The target is a zinc-binding domain-containing protein from Acinetobacter celticus.

Target sequence: MPSKVNKVDQPSKYIETELGKEKLCIECNEYWPLDDEFWSHRIVALVGGNTSKRYESVCKSCYDIRYRPNRTKTKNRIKSAYEKRAVI

Starting antibody Fv, numbered sequentially along each chain: VH: QVQLVQSGAEVKKPGASVKVSCKASGYTFTLFLMHWVRQAPGQGLEWMGEINPINGTTNYNEKFKSRVTMTRDTSTSTVYMELSSLRSEDTAVYYCARGFFRLGLDLWGQGTTVTVSS VL: DIQMTQSPSSLSASVGDRVTITCRASQGISFLLAWYQQKPGKAPKLLIYSADDLQTGVPSRFSGSGSGTDFTFTISSLQPEDIATYYCQQSYRSPWTFGQGTKLEIK

Here is the predicted structure of the unmutated complex.
Amino acid sequence: MPSKVNKVDQPSKYIETELGKEKLCIECNEYWPLDDEFWSHRIVALVGGNTSKRYESVCKSCYDIRYRPNRTKTKNRIKSAYEKRAVI
Amino acid sequence: QVQLVQSGAEVKKPGASVKVSCKASGYTFTLFLMHWVRQAPGQGLEWMGEINPINGTTNYNEKFKSRVTMTRDTSTSTVYMELSSLRSEDTAVYYCARGFFRLGLDLWGQGTTVTVSS
Amino acid sequence: DIQMTQSPSSLSASVGDRVTITCRASQGISFLLAWYQQKPGKAPKLLIYSADDLQTGVPSRFSGSGSGTDFTFTISSLQPEDIATYYCQQSYRSPWTFGQGTKLEIK
């Protein structure tokens, strides 16, 4: 039976979890809460003067490891996310 | 209690396949990635790959990519690792271990001994 | 692949000694370094993550430091129950790789 597996070619970009709505990071393969703590966004201007908010595809954790040498802030954010998951 | 419990020891002949199970309990299965690590007798630790239990996507060590398959069953909180075309050098203890992000592997199964001999 | 080299491969020390094990990465791995303890016949146990964060339930005599390529694991006052093999592990780039291990014995 060909079909169903082939129709789902890529993982869901967004999910709902016990922690709320989360987005998949294409770099670390983790879902992170969809908010400004874990994701950068851009405001994109549209024709006609409207705007659209676009979240990045790589989470802040992956970005900061690569580009932000202030490890204390990066580590603390990641550690807090880990601790929330570990208490369940 | 928080734990990972693996299936029992296996004895296999070269060319066969083995499928090891790892059942999670006491924590929310979908909040952590599951990893597989093996250890040959008297040797160090070798990472084989990981699976995201939410969506089933995998990231394999290239060394094993042609022979390893990891799957999960969320209804039973179980991950499986299958290694095919077994060779004598695949004789090892196989561990499942959970992790979050790129932090350490904070919970390990008891290990499953796989012996490959003629 | 990122090679992790531990030093020494083995050591013998007395109860109460300060023990230091080093781990060097073949390229920068930021703070993505973990330390594990493994006793014979048992699974590894996570002691330190993110180079210097102590895992819950691990005694405070264990510590880690370093970033980039050079990392250090320390036992401030060796206890008899610390006889084990210790491994470092990087998680910066796939495949995740372990050091070759350091076997620690008590004199």

All structures here are models, and each gain, loss or tie in binding is computed rather than measured.

## Design 1: H:I54->L and H:F101->I

H: and L: mark the antibody's heavy and light chains, and unprefixed residues belong to the target. H:I54 rests on I15 and Y31. H:F101, in CDR-H3, nestles among C28, W32, S61, C62, I65 and I78, with a backbone hydrogen bond to E30.

The design scores far below the starting antibody, which remains the reference, our best so far. No reliable pose emerges. Isoleucine may be too small to fill the ring's pocket, though either replacement could be responsible.

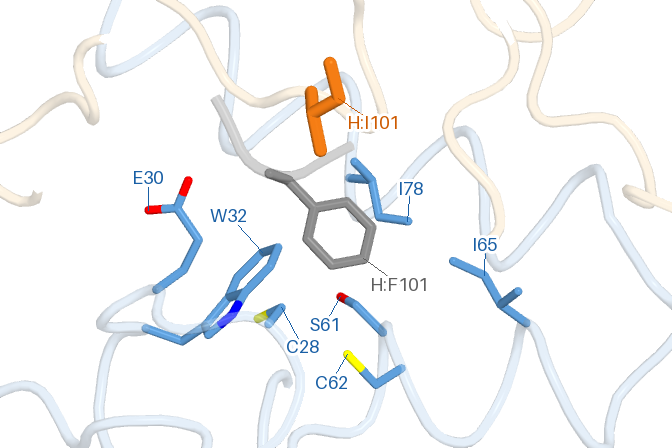
H:F101->I overlaid on the reference pose near C28, W32 and I65, with the old side chain gray, the new one orange and target residues blue. In every panel, a dashed line is a polar contact in that particular model; the text goes by what most predictions agree on, which may be fewer bonds.

## Design 2: H:L103->A and L:L32->P

H:L103 lies against I78 and Y82, and L:L32 against I65.

Predicted binding is essentially unchanged, so the reference stays. Alanine still reaches Y82 and proline still meets I65. L:F31 picks up I78, perhaps compensating for the shorter H:A103, while L:D53 loses its salt bridge to K79. Neither leucine seems essential.

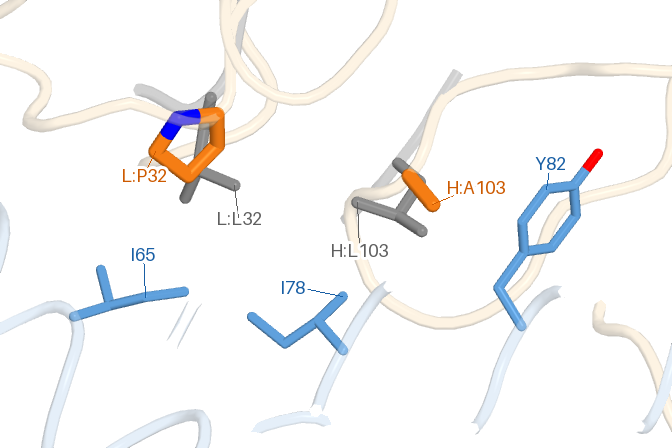
H:L103->A and L:L32->P with I65, I78 and Y82.

## Design 3: H:F101->E and H:L103->S

Both replacements put polar groups where greasy side chains meet I78, with H:F101 also touching W32 and H:L103 touching Y82.

The modelled interaction gets much weaker, with no dependable pose. Burying a carboxylate in a largely nonpolar pocket near the acidic E30 is probably costly, and serine may add to the penalty.

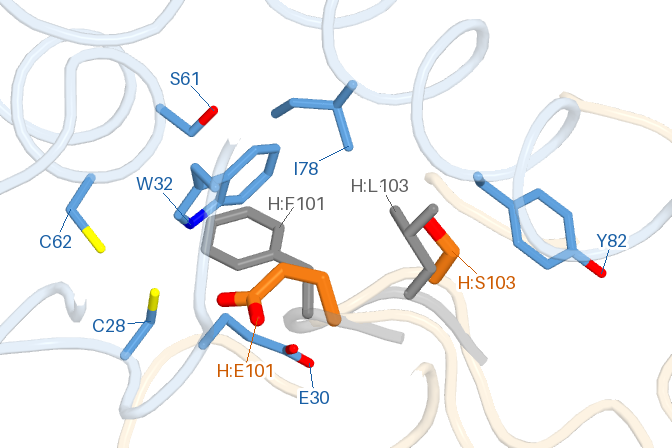
H:F101->E and H:L103->S overlaid on the reference pose, with W32, I78 and Y82.

## Design 4: H:F101->R and L:Y49->L

The ring in the W32 pocket becomes a long cation, and the framework residue L:Y49, which leans on Y82, shrinks.

This pair scores below the reference. Arginine forms a salt bridge with E30, but abandons C28, S61, C62 and I65 and approaches the like-charged R85. Neighboring H:F100 loses E30, W32 and A81, and L:L49 finds no lasting contact. The salt bridge apparently cannot repay the lost packing.

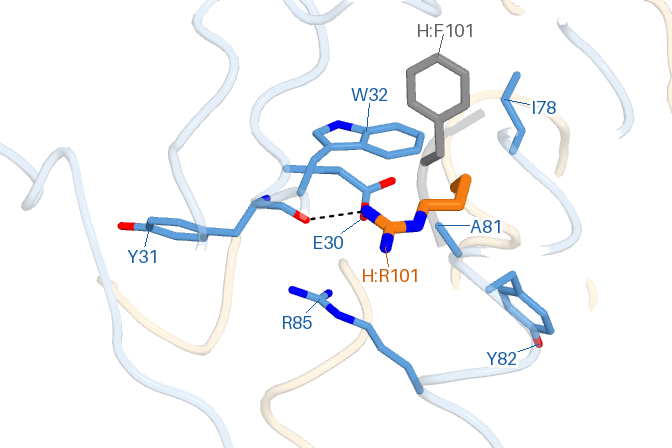
H:F101->R with E30, W32, I78 and R85.

## Design 5: H:L33->T and H:N55->R

H:L33 packs against E30. H:N55, in CDR-H2, touches P11 and hydrogen-bonds to Y31.

The design is predicted to bind more weakly. Threonine only grazes N29 and E30, while arginine trades the asparagine's partners for S12. Thinner contact at either site could explain the drop.

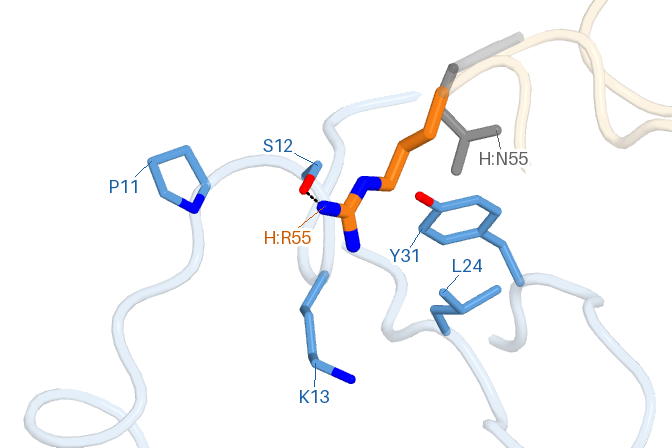
H:N55->R with P11, S12 and Y31.

## Design 6: H:Y27->L, H:L33->V and H:D106->T

H:Y27 only brushes I88, H:L33 covers E30, and H:D106 both packs against and hydrogen-bonds to Y82.

Together, the replacements weaken the modelled interaction. H:L27 has no stable partner, and valine scarcely reaches E30, which H:F100 also releases. Threonine keeps the packing on Y82 without the hydrogen bond, and L:Y49 and L:Q55 lose that tyrosine too. Loosening around both E30 and Y82 is the likely cost.

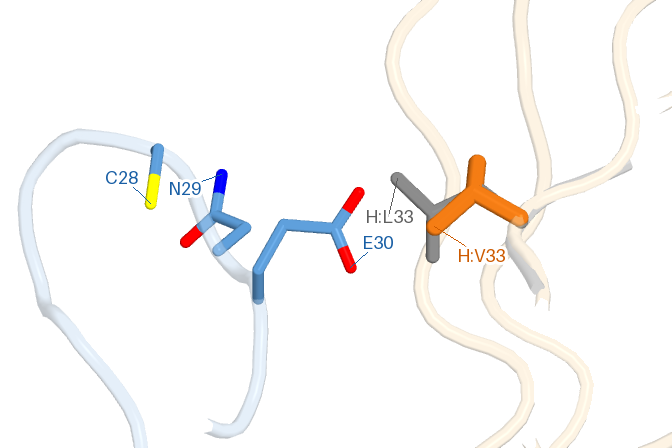
H:L33->V with C28, N29 and E30.

## Design 7: H:T28->G, H:N55->W and H:R102->N

H:T28 skims E18 and I88, H:N55 meets P11 and Y31, and H:R102 forms a salt bridge with E27.

The result scores below the reference. Glycine changes little, and tryptophan keeps the Y31 hydrogen bond while spreading over P11, S12 and Y31. However, the E27 bridge disappears, and H:N52 and H:T57 lose their hydrogen bonds to N29. Those polar links may be worth more than the added surface.

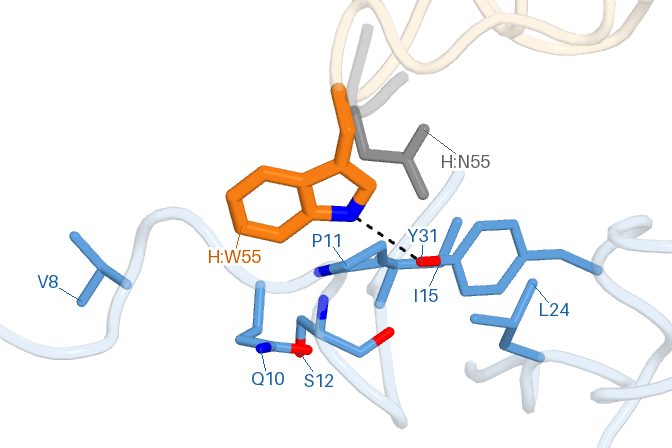
H:N55->W with P11, S12 and Y31.

## Design 8: H:T28->D, H:F101->I and L:F31->Y

H:T28 is peripheral and H:F101 fills the W32 pocket. L:F31 lies across I65, R71, T74 and K75.

Predicted binding falls sharply, and no convincing pose forms. The replacement shared with design 1 is H:F101->I, which strengthens the suspicion that a branched aliphatic side chain cannot stand in for the ring.

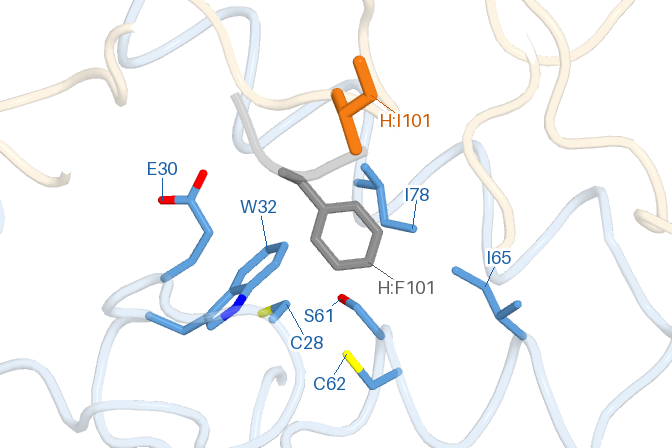
H:F101->I overlaid on the reference pose, with C28, W32, I65 and I78.

## Design 9: H:F32->Q and H:F101->W

H:F32 packs on Y82 and R85, while H:F101 sits between W32 and the helical residues I65 and I78.

This design is predicted to bind more tightly and becomes the reference, carrying both replacements forward. Tryptophan keeps the phenylalanine's contacts and extends to T74. H:F100 gains I78 and H:R102 gains I65. Glutamine barely reaches Y82, so a fuller pocket is the likelier explanation, although neither replacement is tested alone.

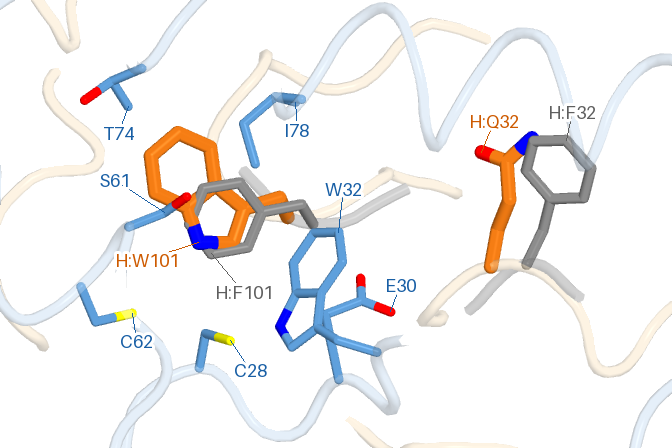
H:F101->W and H:F32->Q with C28, W32, T74 and I78.

## Design 10: H:L31->W, H:N52->Q and H:N55->M

In the new reference, H:L31 packs on R85 and hydrogen-bonds to it through the backbone. H:N52 bonds to the N29 backbone, and H:N55 contacts P11 and Y31.

The modelled interaction gets stronger, and all three replacements enter the reference. Tryptophan preserves the R85 contacts, glutamine keeps the N29 bond while adding packing on Y31, and methionine settles on S12 and I15. A few contacts fade elsewhere, including H:W101 with C62. Flexible, uncharged side chains may improve the fit here without disturbing N29, but the credit cannot be divided.

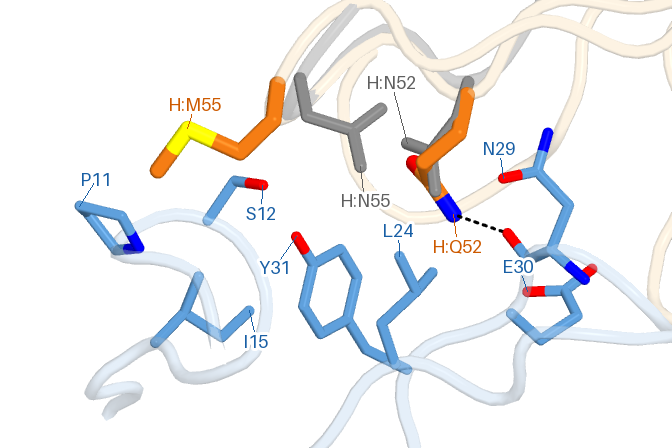
H:N55->M and H:N52->Q with S12, I15, N29 and Y31.

## Design 11: H:I54->F, H:T57->D and H:N59->D

H:I54 rests on I15 and Y31, H:T57 hydrogen-bonds to N29, and H:N59 lightly touches E27 and N29.

The design scores below the reference. Phenylalanine swaps Y31 for T17. H:D57 gains P11, L24 and a hydrogen bond to Y31, but holds N29 only through its backbone, and H:Q52 loses its N29 bond. H:D59 remains marginal. A looser hold on N29 may be to blame, as may added negative charge near E27.

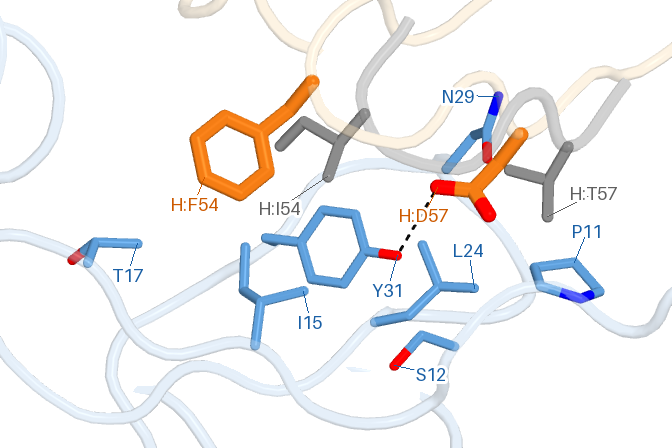
H:T57->D and H:I54->F with I15, T17, N29 and Y31.

## Design 12: H:W31->E and L:R93->Q

H:W31 contacts R85 through packing and a backbone hydrogen bond. L:R93 sits near another positive charge, R66.

The design scores level with the reference and is not adopted. Glutamate retains both R85 interactions, as leucine and tryptophan do, suggesting that side-chain identity matters little here. Glutamine removes the like-charge pairing but finds no steady partner.

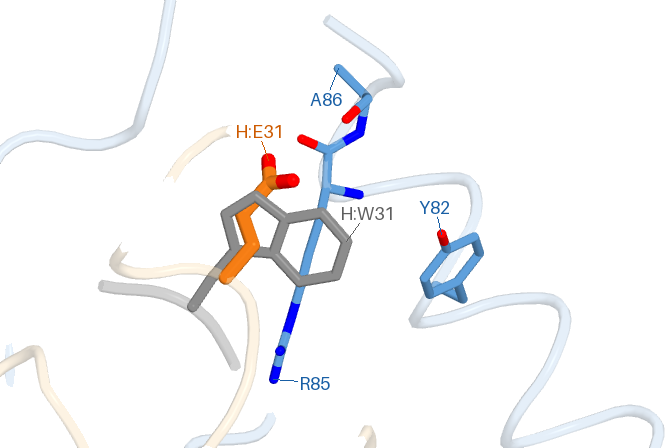
H:W31->E with Y82, R85 and A86.

## Design 13: H:L33->A, H:W101->I and L:F31->Y

H:L33 packs on N29 and E30, H:W101 occupies the W32 pocket, and L:F31 covers R71, T74 and K75.

Much weaker binding is predicted. Isoleucine makes no sustained target contact, alanine hardly touches E30, and tyrosine keeps only R71. The H:T57 bonds to N29 and the H:R102 bridge to E27 also go. Emptying the pocket plausibly unsettles the surrounding interface.

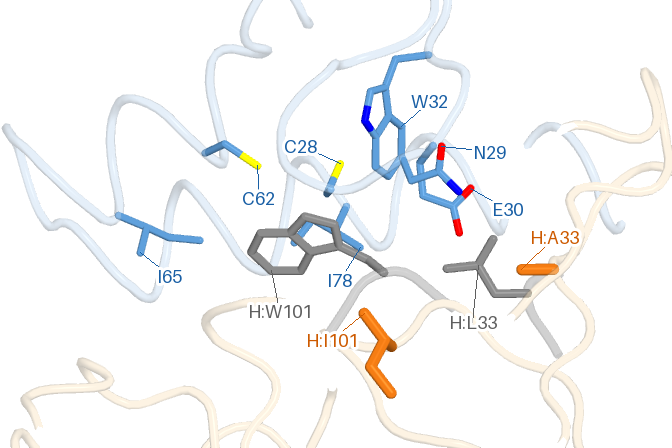
H:W101->I and H:L33->A with N29, E30, W32 and I78.

## Design 14: H:L33->D and H:R102->F

H:L33 lies against N29 and E30, while H:R102 pairs with E27 and packs on I65.

The design lands far below the reference, without a trustworthy pose. Adding an acid beside E30 while removing the partner of E27 probably spoils the charge match with this acidic patch.

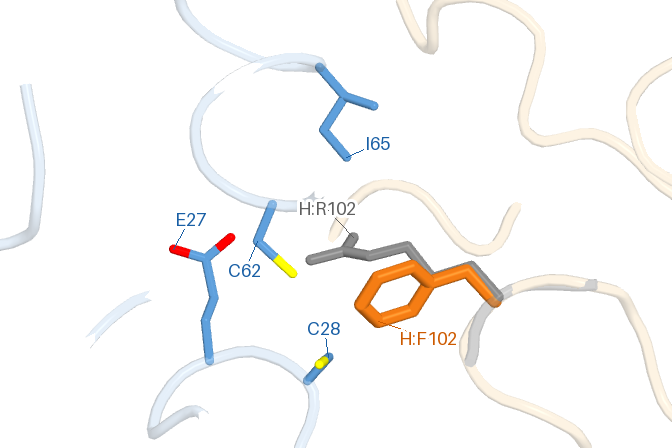
H:R102->F overlaid on the reference pose, with E27, C28, C62 and I65.

## Design 15: H:N59->G, H:L103->W and L:L32->F

H:N59 brushes E27 and N29, H:L103 now packs on I78, and L:L32 rests on I65.

The modelled interaction weakens greatly. Tryptophan reaches I78, K79 and Y82, phenylalanine keeps I65, glycine loses touch with the target, and L:F31 releases T74. These contacts do not explain so large a drop. Crowding is possible, since smaller residues at both leucine positions are tolerated in design 2.

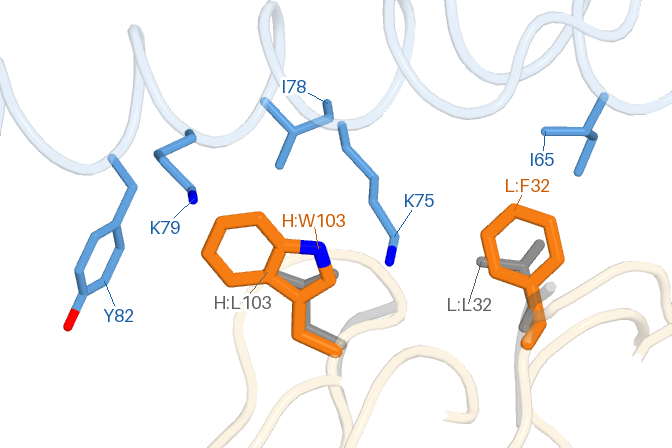
H:L103->W and L:L32->F with I65, I78, K79 and Y82.

## What the target wants

Design 10 is the best overall, scoring far above the start with a confidently modelled interface. It carries H:L31->W, H:F32->Q, H:N52->Q, H:N55->M and H:F101->W.

Final sequence: VH: QVQLVQSGAEVKKPGASVKVSCKASGYTFTWQLMHWVRQAPGQGLEWMGEIQPIMGTTNYNEKFKSRVTMTRDTSTSTVYMELSSLRSEDTAVYYCARGFWRLGLDLWGQGTTVTVSS VL: DIQMTQSPSSLSASVGDRVTITCRASQGISFLLAWYQQKPGKAPKLLIYSADDLQTGVPSRFSGSGSGTDFTFTISSLQPEDIATYYCQQSYRSPWTFGQGTKLEIK

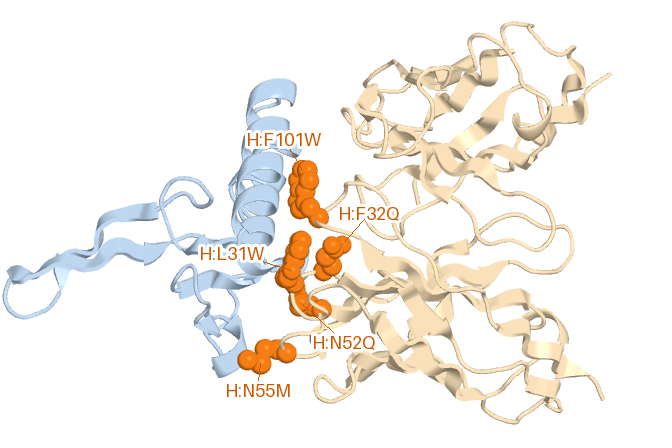
The final complex, with the target pale blue, the binder pale orange and side chains that differ from the start as orange spheres.

Above all, the predictions favor a large aromatic at H:101, filling the pocket lined by C28, W32, I65 and I78. Tryptophan appears in the best design, while every design with isoleucine, glutamate or arginine there scores lower. Beside it, H:F100 packs on E30, W32, I78 and Y82.

Around that core, the models favor arginine at H:102 for E27, leucine at H:33 against E30, and neutral hydrogen-bonding residues at H:52 and H:57 for N29. Nonpolar H:I54 and H:M55 cover I15. The light chain contributes L:F31 against R71, T74 and K75, with the acidic L:D52 and L:D53 meeting that basic patch. H:31 accepts varied side chains.

The predictions argue against shortening H:L33, adding acids near E27 and E30, giving up the N29 hydrogen bonds, or enlarging H:103 and L:32 together. Since every design combines replacements, these position-by-position preferences remain inferences.